# A nanobody against a bacterial plasmid stabilization protein

A loop tyrosine is the landmark of this site on a bacterial plasmid stabilization protein, offering both an aromatic ring and a hydroxyl beside a patch of hydrophobic strand residues. The binder is a nanobody, and each round applies a few replacements to the running best. All structures and binding outcomes here are computed, not measured.

Target sequence: MSKNYVLDMTNKAFKYLESLENKQCKQVAIKMLSLLRNPYPNDSELLRGHSRYRRVDIGEYRIIYVVEDNVIQILAIGPRNDDAVYKRFL

Starting nanobody: QVQLQESGGGLVQAGGSLRLSCVASGRTLSDHVMVWFRQAPGKERKFVAAIFETNTDYAESVKGRFTISRDNAKNTVHLQMNSLKPEDTAVYYCHSKNIFSDEEYWGKGTQVTVSS

In silico complex, binder last:
Amino acid sequence: MSKNYVLDMTNKAFKYLESLENKQCKQVAIKMLSLLRNPYPNDSELLRGHSRYRRVDIGEYRIIYVVEDNVIQILAIGPRNDDAVYKRFL
Amino acid sequence: QVQLQESGGGLVQAGGSLRLSCVASGRTLSDHVMVWFRQAPGKERKFVAAIFETNTDYAESVKGRFTISRDNAKNTVHLQMNSLKPEDTAVYYCHSKNIFSDEEYWGKGTQVTVSS
């Protein structure tokens, strides 16, 4: 079934995207736009124990979103908080 | 150190209302999804409602009866529960989950008992 998804974006997420350098901004923007083709890609995960808050990662970045009907709402974009740094220094 | 403390539970007649509060001590949890779960005796813990900034989500069984809200100035999350039913009887837990990391916290729970 084809669906016409639309993308909505919080001001906070837009400002974070705008703050990235050109290469990273393009990389994150393309990943975000790819959700219009498939809002549930194989690398999308639900936040643990929750109903519909989803994440996808690209490079060092994480995109948090929800899908309500045909609207993909980008709620936040930020750095991935891997604990590999903690393991190295602990 | 962050601690979550629920309050506002109690005994109420069916059709009544209660307002739960969850206060986070310590720092602001602005990058957290705040969640209410509930657990009836002998049952698994179940999702009730969540809020991240202004985005809210509800279990189907509580839509239209429960409202989650957040007061960042008081570092508090509320659950307004209206039109309560006996099947709403449970311990209600406040949960906090960082959207970018594995950081999470649980409260100790508050009992809600709805009598017929």
């Amino acid at each position: 079934m084809s669906k016409n998804y639309v993308l909505d974006m919080t001001n906070k997420a837009f400002k974070y995207l705008e703050s990235l350098e050109n290469k990273q901004c393009k990389q994150v923007a393309i990943k975000m736009l790819s959700l219009l083709r498939n809002p549930y890609p194989n690398d999308s995960e639900l936040l643990r124990g929750h109903s519909r808050y989803r994440r996808v990662d690209i490079g060092e970045y994480r995109i948090i979103y929800v899908v309500e009907d045909n609207v993909i709402q980008i709620l936040a974009i930020g750095p991935r908080n891997d604990d590999a740094v903690y393991k190295r220094f602990l | 150190q962050v601690q979550l403390q629920e309050s506002g539970g109690g005994l109420v007649q069916a059709g009544g209302s209660l307002r739960l509060s969850c206060v986070a001590s310590g720092r602001t949890l602005s990058d957290h999804v705040m969640v209410w779960f509930r657990q009836a005796p002998g049952k698994e813990r179940k999702f009730v409602a969540a809020i991240f900034e202004t985005n809210t989500d509800y279990a189907e069984s509580v839509k239209g009866r429960f409202t989650i809200s957040r007061d960042n100035a008081k570092n508090t999350v509320h659950l307004q529960m209206n039109s309560l039913k006996p099947e709403d009887t449970a311990v209600y837990y406040c949960h906090s989950k960082n959207i970018f990391s594995d950081e999470e916290y649980w409260g100790k729970g508050t009992q809600v008992t709805v009598s017929s």

Residues are numbered sequentially along each chain, not by an antibody scheme. The landmark is the target's Tyr53, approached by the nanobody's CDR1 and CDR2 loops.

## Round 1: F100Q and S101T

In CDR3, Phe100 lies against the target's Arg62, Ile64, Ile77 and Gly78 and hydrogen-bonds with Arg62 and Asn81. Ser101 rests on the target's Asn81. Looking at F100Q with S101T, the predicted binding verdict is unfavorable. No reliable pose emerges, perhaps because polar glutamine is a poor substitute for a ring on this partly hydrophobic surface.

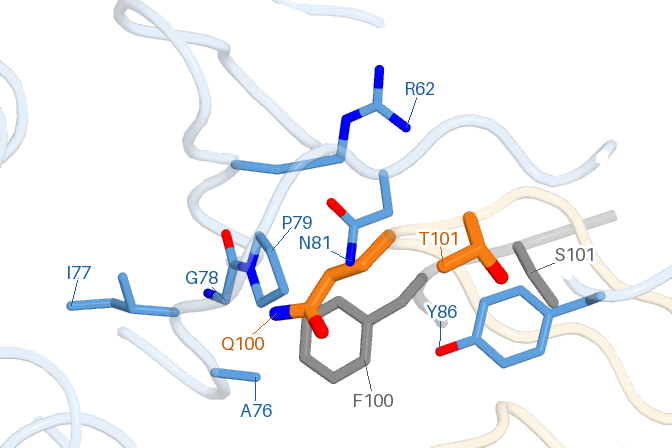
F100Q and S101T near the target's Arg62, Ile77 and Asn81, with old side chains gray, new ones orange and target residues blue. Each close-up shows one of several predicted models, with close polar atoms joined by dashes; the description keeps to bonds found in a majority of the models.

## Round 2: D31W and N55W

Asp31 in CDR1 forms a salt bridge with the target's Lys12. Asn55 in CDR2 hydrogen-bonds with the target's Tyr53 and Gln73 and touches Leu75. The double tryptophan variant is predicted to bind far less strongly. It cannot be placed with confidence; the removal of a charge and the added bulk are both plausible causes.

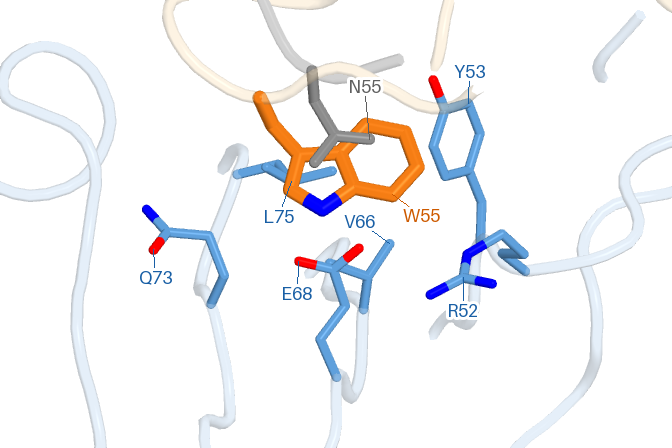
N55W beside the target's Tyr53, Gln73 and Leu75.

## Round 3: I99L and D102K

In CDR3, Ile99 contacts the target's Ile64, while Asp102 sits near the target's like-charged Asp83. These replacements are expected to leave the nanobody better able to bind, and the variant becomes the running best. Leu99 reaches the target's Leu47 as well as Ile64 and gains a backbone hydrogen bond to Arg62. Lys102 rests against the target's Asp82. A better hydrophobic fit, relief of repulsion, or both may be responsible.

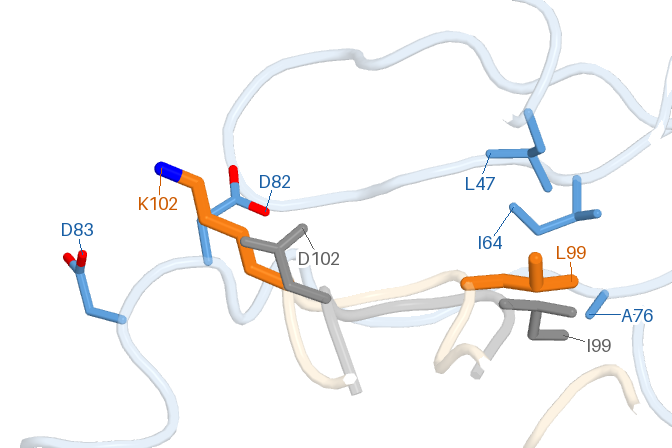
I99L and D102K with the target's Leu47, Ile64, Asp82 and Asp83.

## Round 4: N55A and L99I

Asn55 now hydrogen-bonds with the target's Tyr53 and lies against Tyr53 and Leu75, and Leu99 spans the target's Leu47 and Ile64. According to the prediction, N55A with L99I makes the binder worse at holding the target. Ala55 keeps the backbone bond but lacks the side-chain one, and Ile99 touches only Ile64. The backbone bonds to the target's Arg62 and the Asp57 salt bridge to its Arg52 also go, so both loops may be less well seated.

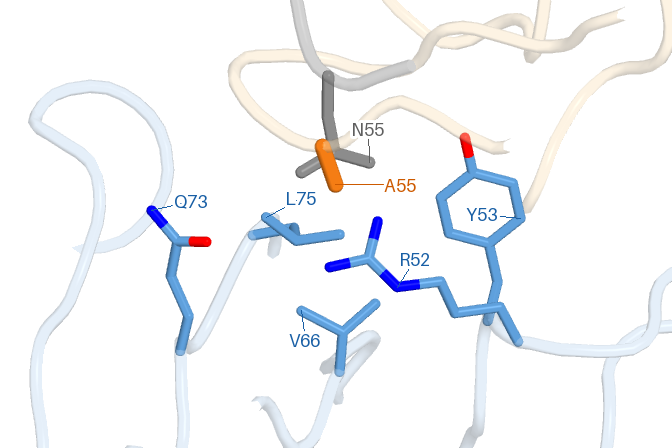
N55A among the target's Tyr53, Val66 and Leu75.

## Round 5: T28D, N55A and S101T

Thr28 in CDR1 has no lasting contact with the target, Asn55 engages the target's Tyr53 and Leu75, and Ser101 meets its Asn81. For this trio, the computed binding verdict is unfavorable. Asp28 stays clear of the target, Ala55 touches the target's Val66 and Leu75, and Thr101 only grazes Asn81. Leu99 loses its backbone bond to the target's Arg62. Such scattered changes identify no single cause.

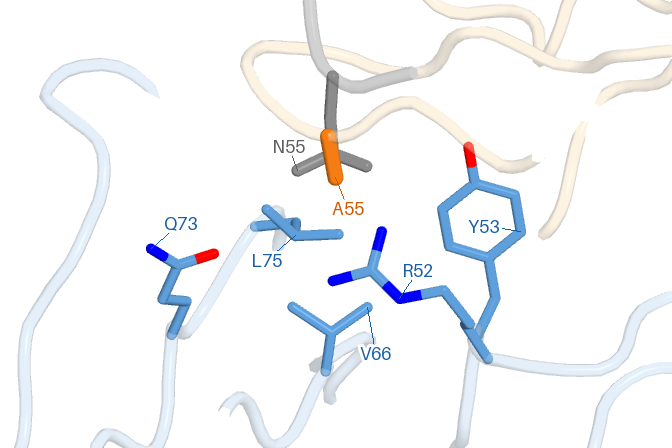
N55A with the target's Tyr53, Val66, Gln73 and Leu75.

## Round 6: V35I, F52Y and F100L

Val35 in CDR1 contacts the target's His50. Phe52 in CDR2 covers the target's Tyr53, Leu75 and Ala76, and Phe100 covers the patch around Ile64 and Ile77. The variant is predicted to bind much less strongly, and no dependable pose is found. With three packing residues altered together, a poorer shape match is likely but cannot be localized.

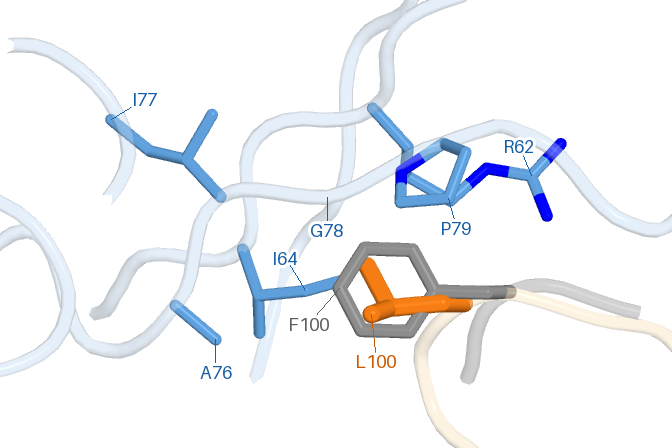
F100L against the target's Arg62, Ile64 and Ile77.

## Round 7: V35L and T56E

Val35 rests on the target's His50, while Thr56 in CDR2 only brushes its Tyr53. The model suggests that V35L with T56E leaves the nanobody far less able to bind. Again the pose is uncertain. Both larger residues tried at 35 accompany this result, which hints at limited room, although neither appears alone.

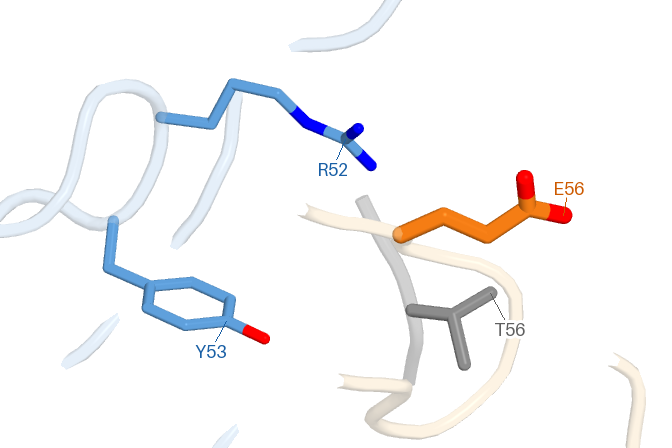
T56E near the target's Arg52 and Tyr53.

## Round 8: N55A, S101T and K102D

Asn55 contacts the target's Tyr53 and Leu75, Ser101 its Asn81, and Lys102 its Asp82. According to the prediction, these replacements make the binder better at holding the target, and they enter the running best.

The restored Asp102 now forms a salt bridge with the target's Arg55. Ala55 keeps its backbone bond to the target's Tyr53, and Thr101 makes little contact. Around them, Ala50 gains a backbone bond to the target's Tyr53, Glu53 reaches Leu75, and Thr54 hydrogen-bonds with Gln73. N55A and S101T also appear in round 5, so their value seems to depend on context, possibly on the new salt bridge.

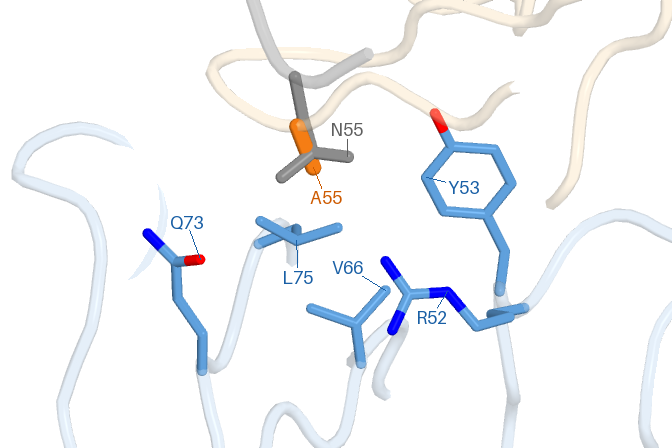
N55A beside the target's Arg52, Tyr53 and Leu75.

## Round 9: A55V, D57T and F100W

Ala55 touches the target's Leu75, Asp57 in CDR2 holds its Arg52 by a salt bridge and a hydrogen bond, and Phe100 occupies its usual patch. Looking at these three replacements, the predicted binding verdict is strongly unfavorable. Val55 and Trp100 preserve their predecessors' contacts, but Thr57 merely leans on the target's Arg52. The CDR2 contacts gained in round 8 vanish, suggesting that the loop has loosened.

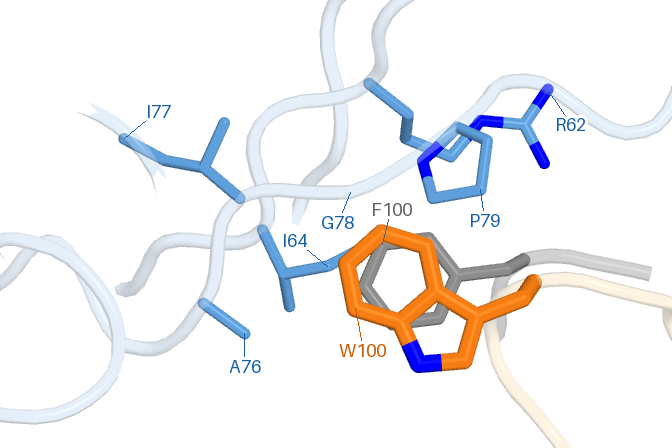
F100W over the target's Arg62, Ile64 and Ile77.

## Round 10: F52V, T56S and L99R

Phe52 lies across the target's Tyr53, Ile64, Leu75 and Ala76, and Thr56 skims its Arg52 and Tyr53. Leu99 contacts the target's Leu47 and Ile64, with backbone bonds to Arg55 and Arg62. This variant is expected to bind far less strongly, and it has no trustworthy pose. Valine probably covers too little surface, while Arg99 would bring positive charge close to the target's arginines.

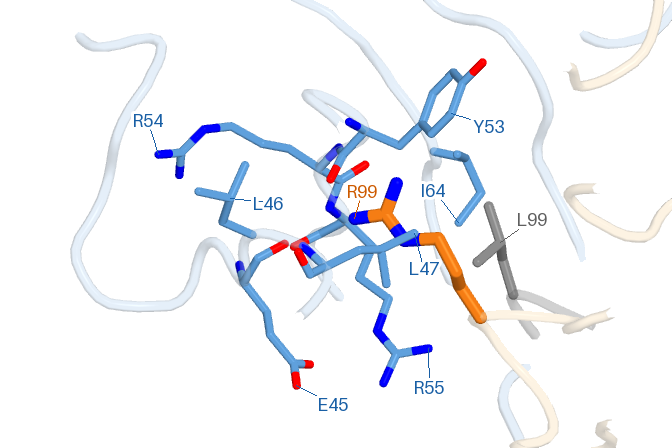
L99R, laid onto the earlier design's pose, near the target's Leu47, Arg55 and Ile64.

## Round 11: F52Y, T56I and D57G

Phe52 spans the target's Tyr53 and nearby hydrophobic residues, Thr56 is peripheral, and Asp57 pairs with the target's Arg52. The replacements are predicted to leave the nanobody much less able to bind. Tyr52 hydrogen-bonds with the target's Lys12 and keeps Leu75 and Ala76, but gives up Tyr53 and Ile64. Ile56 finds no regular partner, and Gly57 hardly reaches Arg52. The new hydrogen bond apparently cannot repay the lost packing and salt bridge.

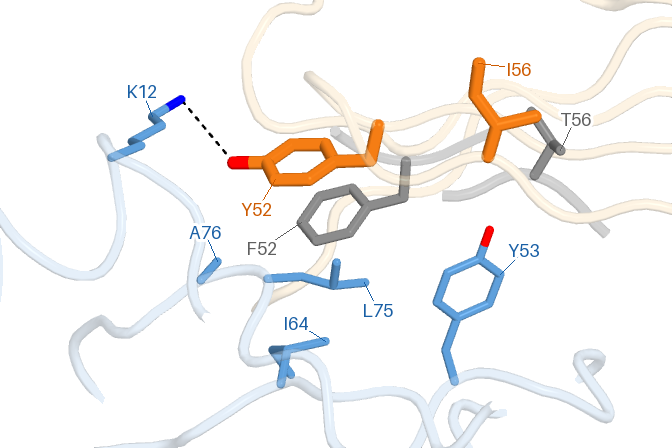
F52Y and T56I with the target's Lys12, Tyr53 and Leu75.

## Round 12: T56L and D57L

Thr56 lightly touches the target's Arg52 and Tyr53, and Asp57 is bonded to that arginine. According to the prediction, the two leucines make the binder worse at holding the target. Leu56 remains marginal, while Leu57 spreads over the target's Ser51, Arg52, Tyr53 and Val66. Broader packing seems to be worth less here than the charge pair.

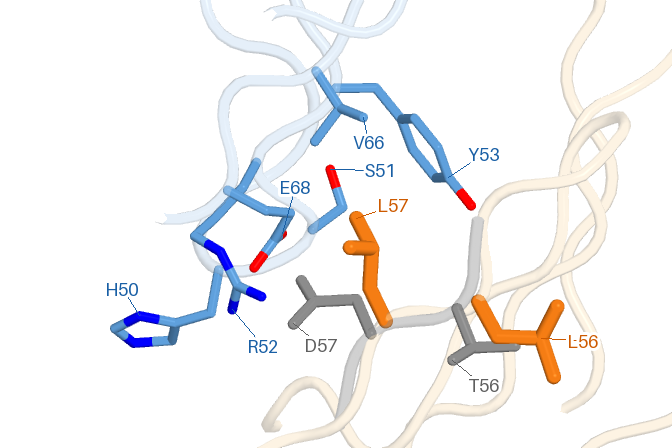
D57L and T56L near the target's Ser51, Arg52, Tyr53 and Val66.

## Round 13: E53D, D57N and F100W

Glu53 in CDR2 forms a salt bridge with the target's Lys12 and touches Leu75. Asp57 pairs with the target's Arg52, and Phe100 has a backbone bond to its Arg62. For this combination, the computed binding verdict is strongly unfavorable.

The pose shifts. Asp53 meets the target's Thr10, Asn11 and Lys12, Asn57 turns to its Glu68 and Gln73, and Trp100 loses the Arg62 bond. Ala50 and Phe52 lose their backbone bonds to the target's Tyr53. Giving up the original charge pairs may let CDR2 slide.

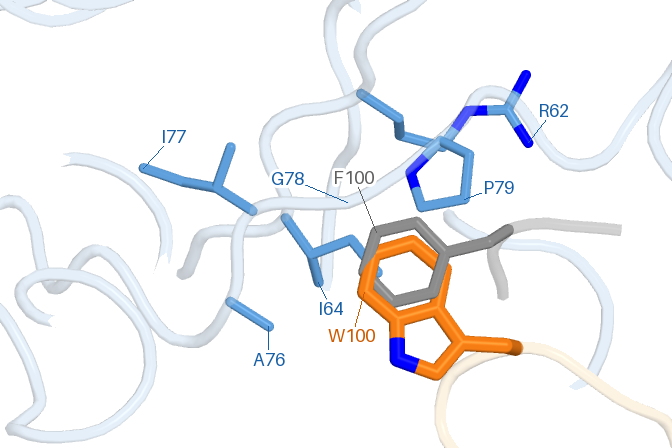
F100W with the target's Arg62, Ile64, Ala76 and Gly78.

## Round 14: F100A and D102E

Phe100 covers the target's Arg62, Ile64 and Ala76 through Gly78, and Asp102 pairs with its Arg55. The variant is predicted to bind far less strongly, with no convincing pose. Glutamate preserves the charge, so the missing ring is the likelier cause, though the longer acid may also fit poorly.

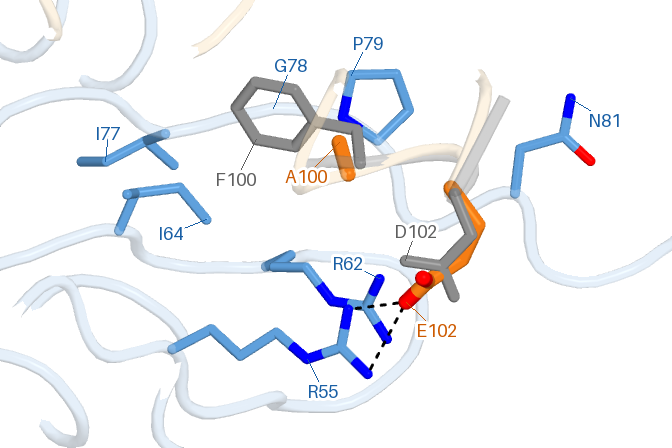
F100A and D102E near the target's Arg55, Arg62 and Ile64.

## Round 15: A50H, I51L and T54M

In CDR2, Ala50 sits against the target's Tyr53 with a backbone bond, Ile51 grazes the same residue, and Thr54 hydrogen-bonds with the target's Gln73. These replacements are expected to leave the nanobody far less able to bind. The new histidine contacts the target's His50 and hydrogen-bonds with Tyr53, but the backbone bond is gone. Leu51 and Met54 make only faint contact, and Asp57 loses its bond to the target's Arg52 backbone. Extra bulk at 50 may hold the loop away.

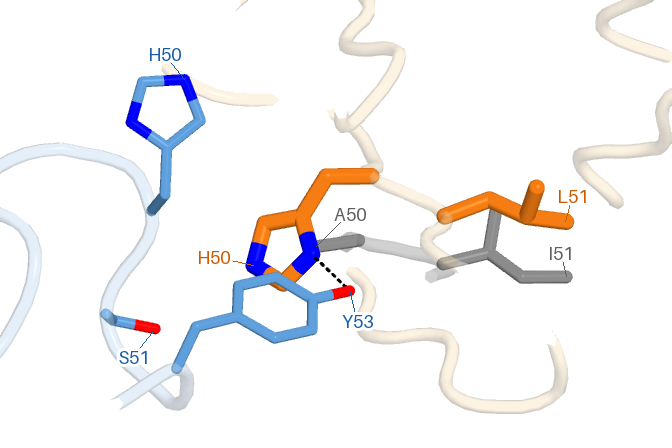
A50H and I51L beside the target's His50, Ser51 and Tyr53.

## Round 16: T28D, V33A and T54R

Thr28 stays clear of the target, Val33 in CDR1 touches the target's Tyr53, and Thr54 bonds to its Gln73. According to the prediction, this set makes the binder better at holding the target, and it becomes the running best. Arg54 forms a salt bridge with the target's Asp8 and lies against Thr10, while Asp28 and Ala33 make no persistent contact. The new charge pair is the most visible explanation, although it is not tested alone.

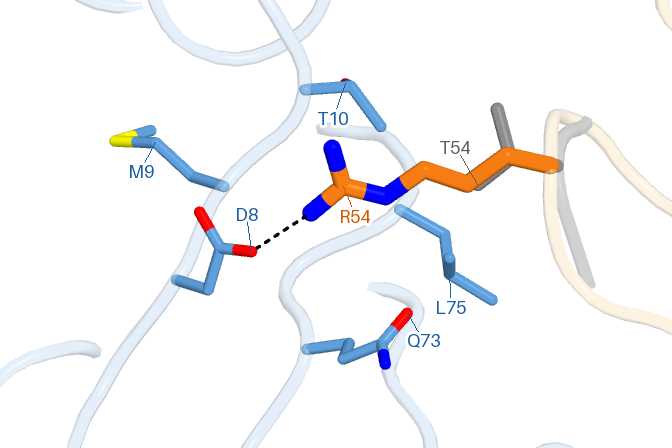
T54R with the target's Asp8, Thr10 and Gln73.

## Round 17: D57S and T101S

Asp57 still holds the target's Arg52, and Thr101 brushes its Asn81. Looking at D57S with T101S, the predicted binding verdict is unfavorable. Both serines make only glancing contact, and backbone bonds from Ala50 to the target's Tyr53 and from Leu99 to its Arg62 disappear. As with the other replacements of Asp57, the lost salt bridge is a likely contributor.

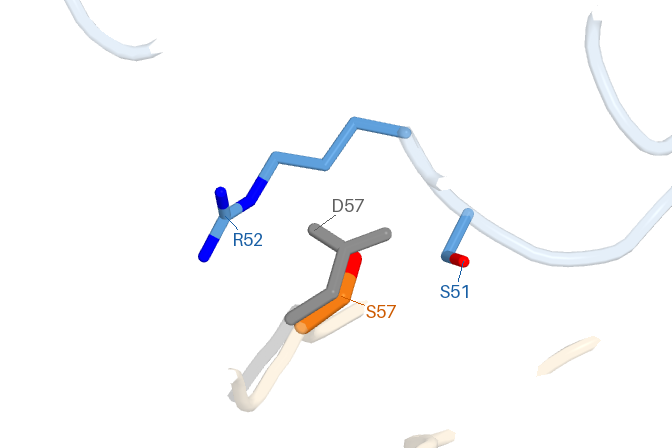
D57S near the target's Ser51 and Arg52.

## Round 18: A55G, L99I and F100Y

Ala55 touches the target's Leu75, Leu99 its Tyr53 and Ile64, and Phe100 the patch from Arg62 to Gly78. The variant is predicted to bind much less strongly and yields no reliable pose. Although each replacement is modest, a missing methyl, a shifted branch and an added hydroxyl may together spoil a close fit.

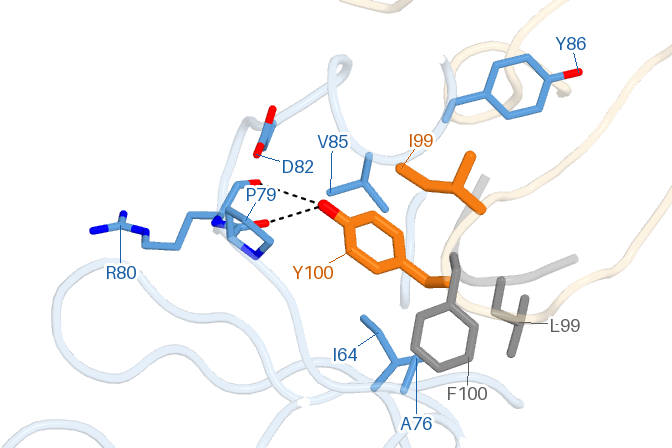
F100Y and L99I near the target's Ile64, Ala76 and Pro79.

## The overall best design

The round 16 design is the overall best, carrying T28D, V33A, T54R, N55A, I99L and S101T. Its modelled interface is confident, and it is predicted to bind far better than the starting nanobody.

Final nanobody: QVQLQESGGGLVQAGGSLRLSCVASGRDLSDHAMVWFRQAPGKERKFVAAIFERATDYAESVKGRFTISRDNAKNTVHLQMNSLKPEDTAVYYCHSKNLFTDEEYWGKGTQVTVSS

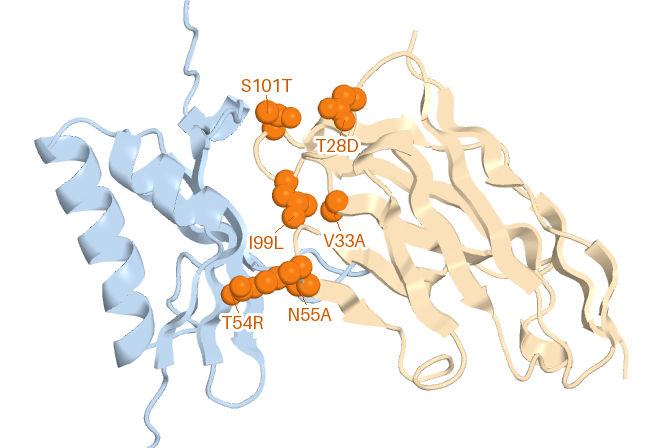
The final complex, with the target pale blue, the binder pale orange and side chains that differ from the start as orange spheres.

## What this target wants from a binder

The predictions favor a hydrophobic center: Phe52 across the target's Tyr53 and Leu75, Leu99 against its Ile64, and Phe100 between its Arg62 and Gly78. They also favor alanine at binder positions 50 and 55, whose backbones bond to the target's Tyr53, and valine at 35 beside the target's His50.

Around this center, the favored side chains complement the target's charges: Asp57 for Arg52, Glu53 for Lys12, Arg54 for Asp8 and Asp102 for Arg55, with the binder residue named first in each pair.

The predictions discourage neutral residues at 57, extra bulk at 35, 50 or 55, isoleucine or arginine at 99, and every substitute tried for either phenylalanine, even other aromatics. Because replacements always come in groups, these preferences are inferences, best supported at 57 and 100, where many different side chains accompany poorer predicted binding.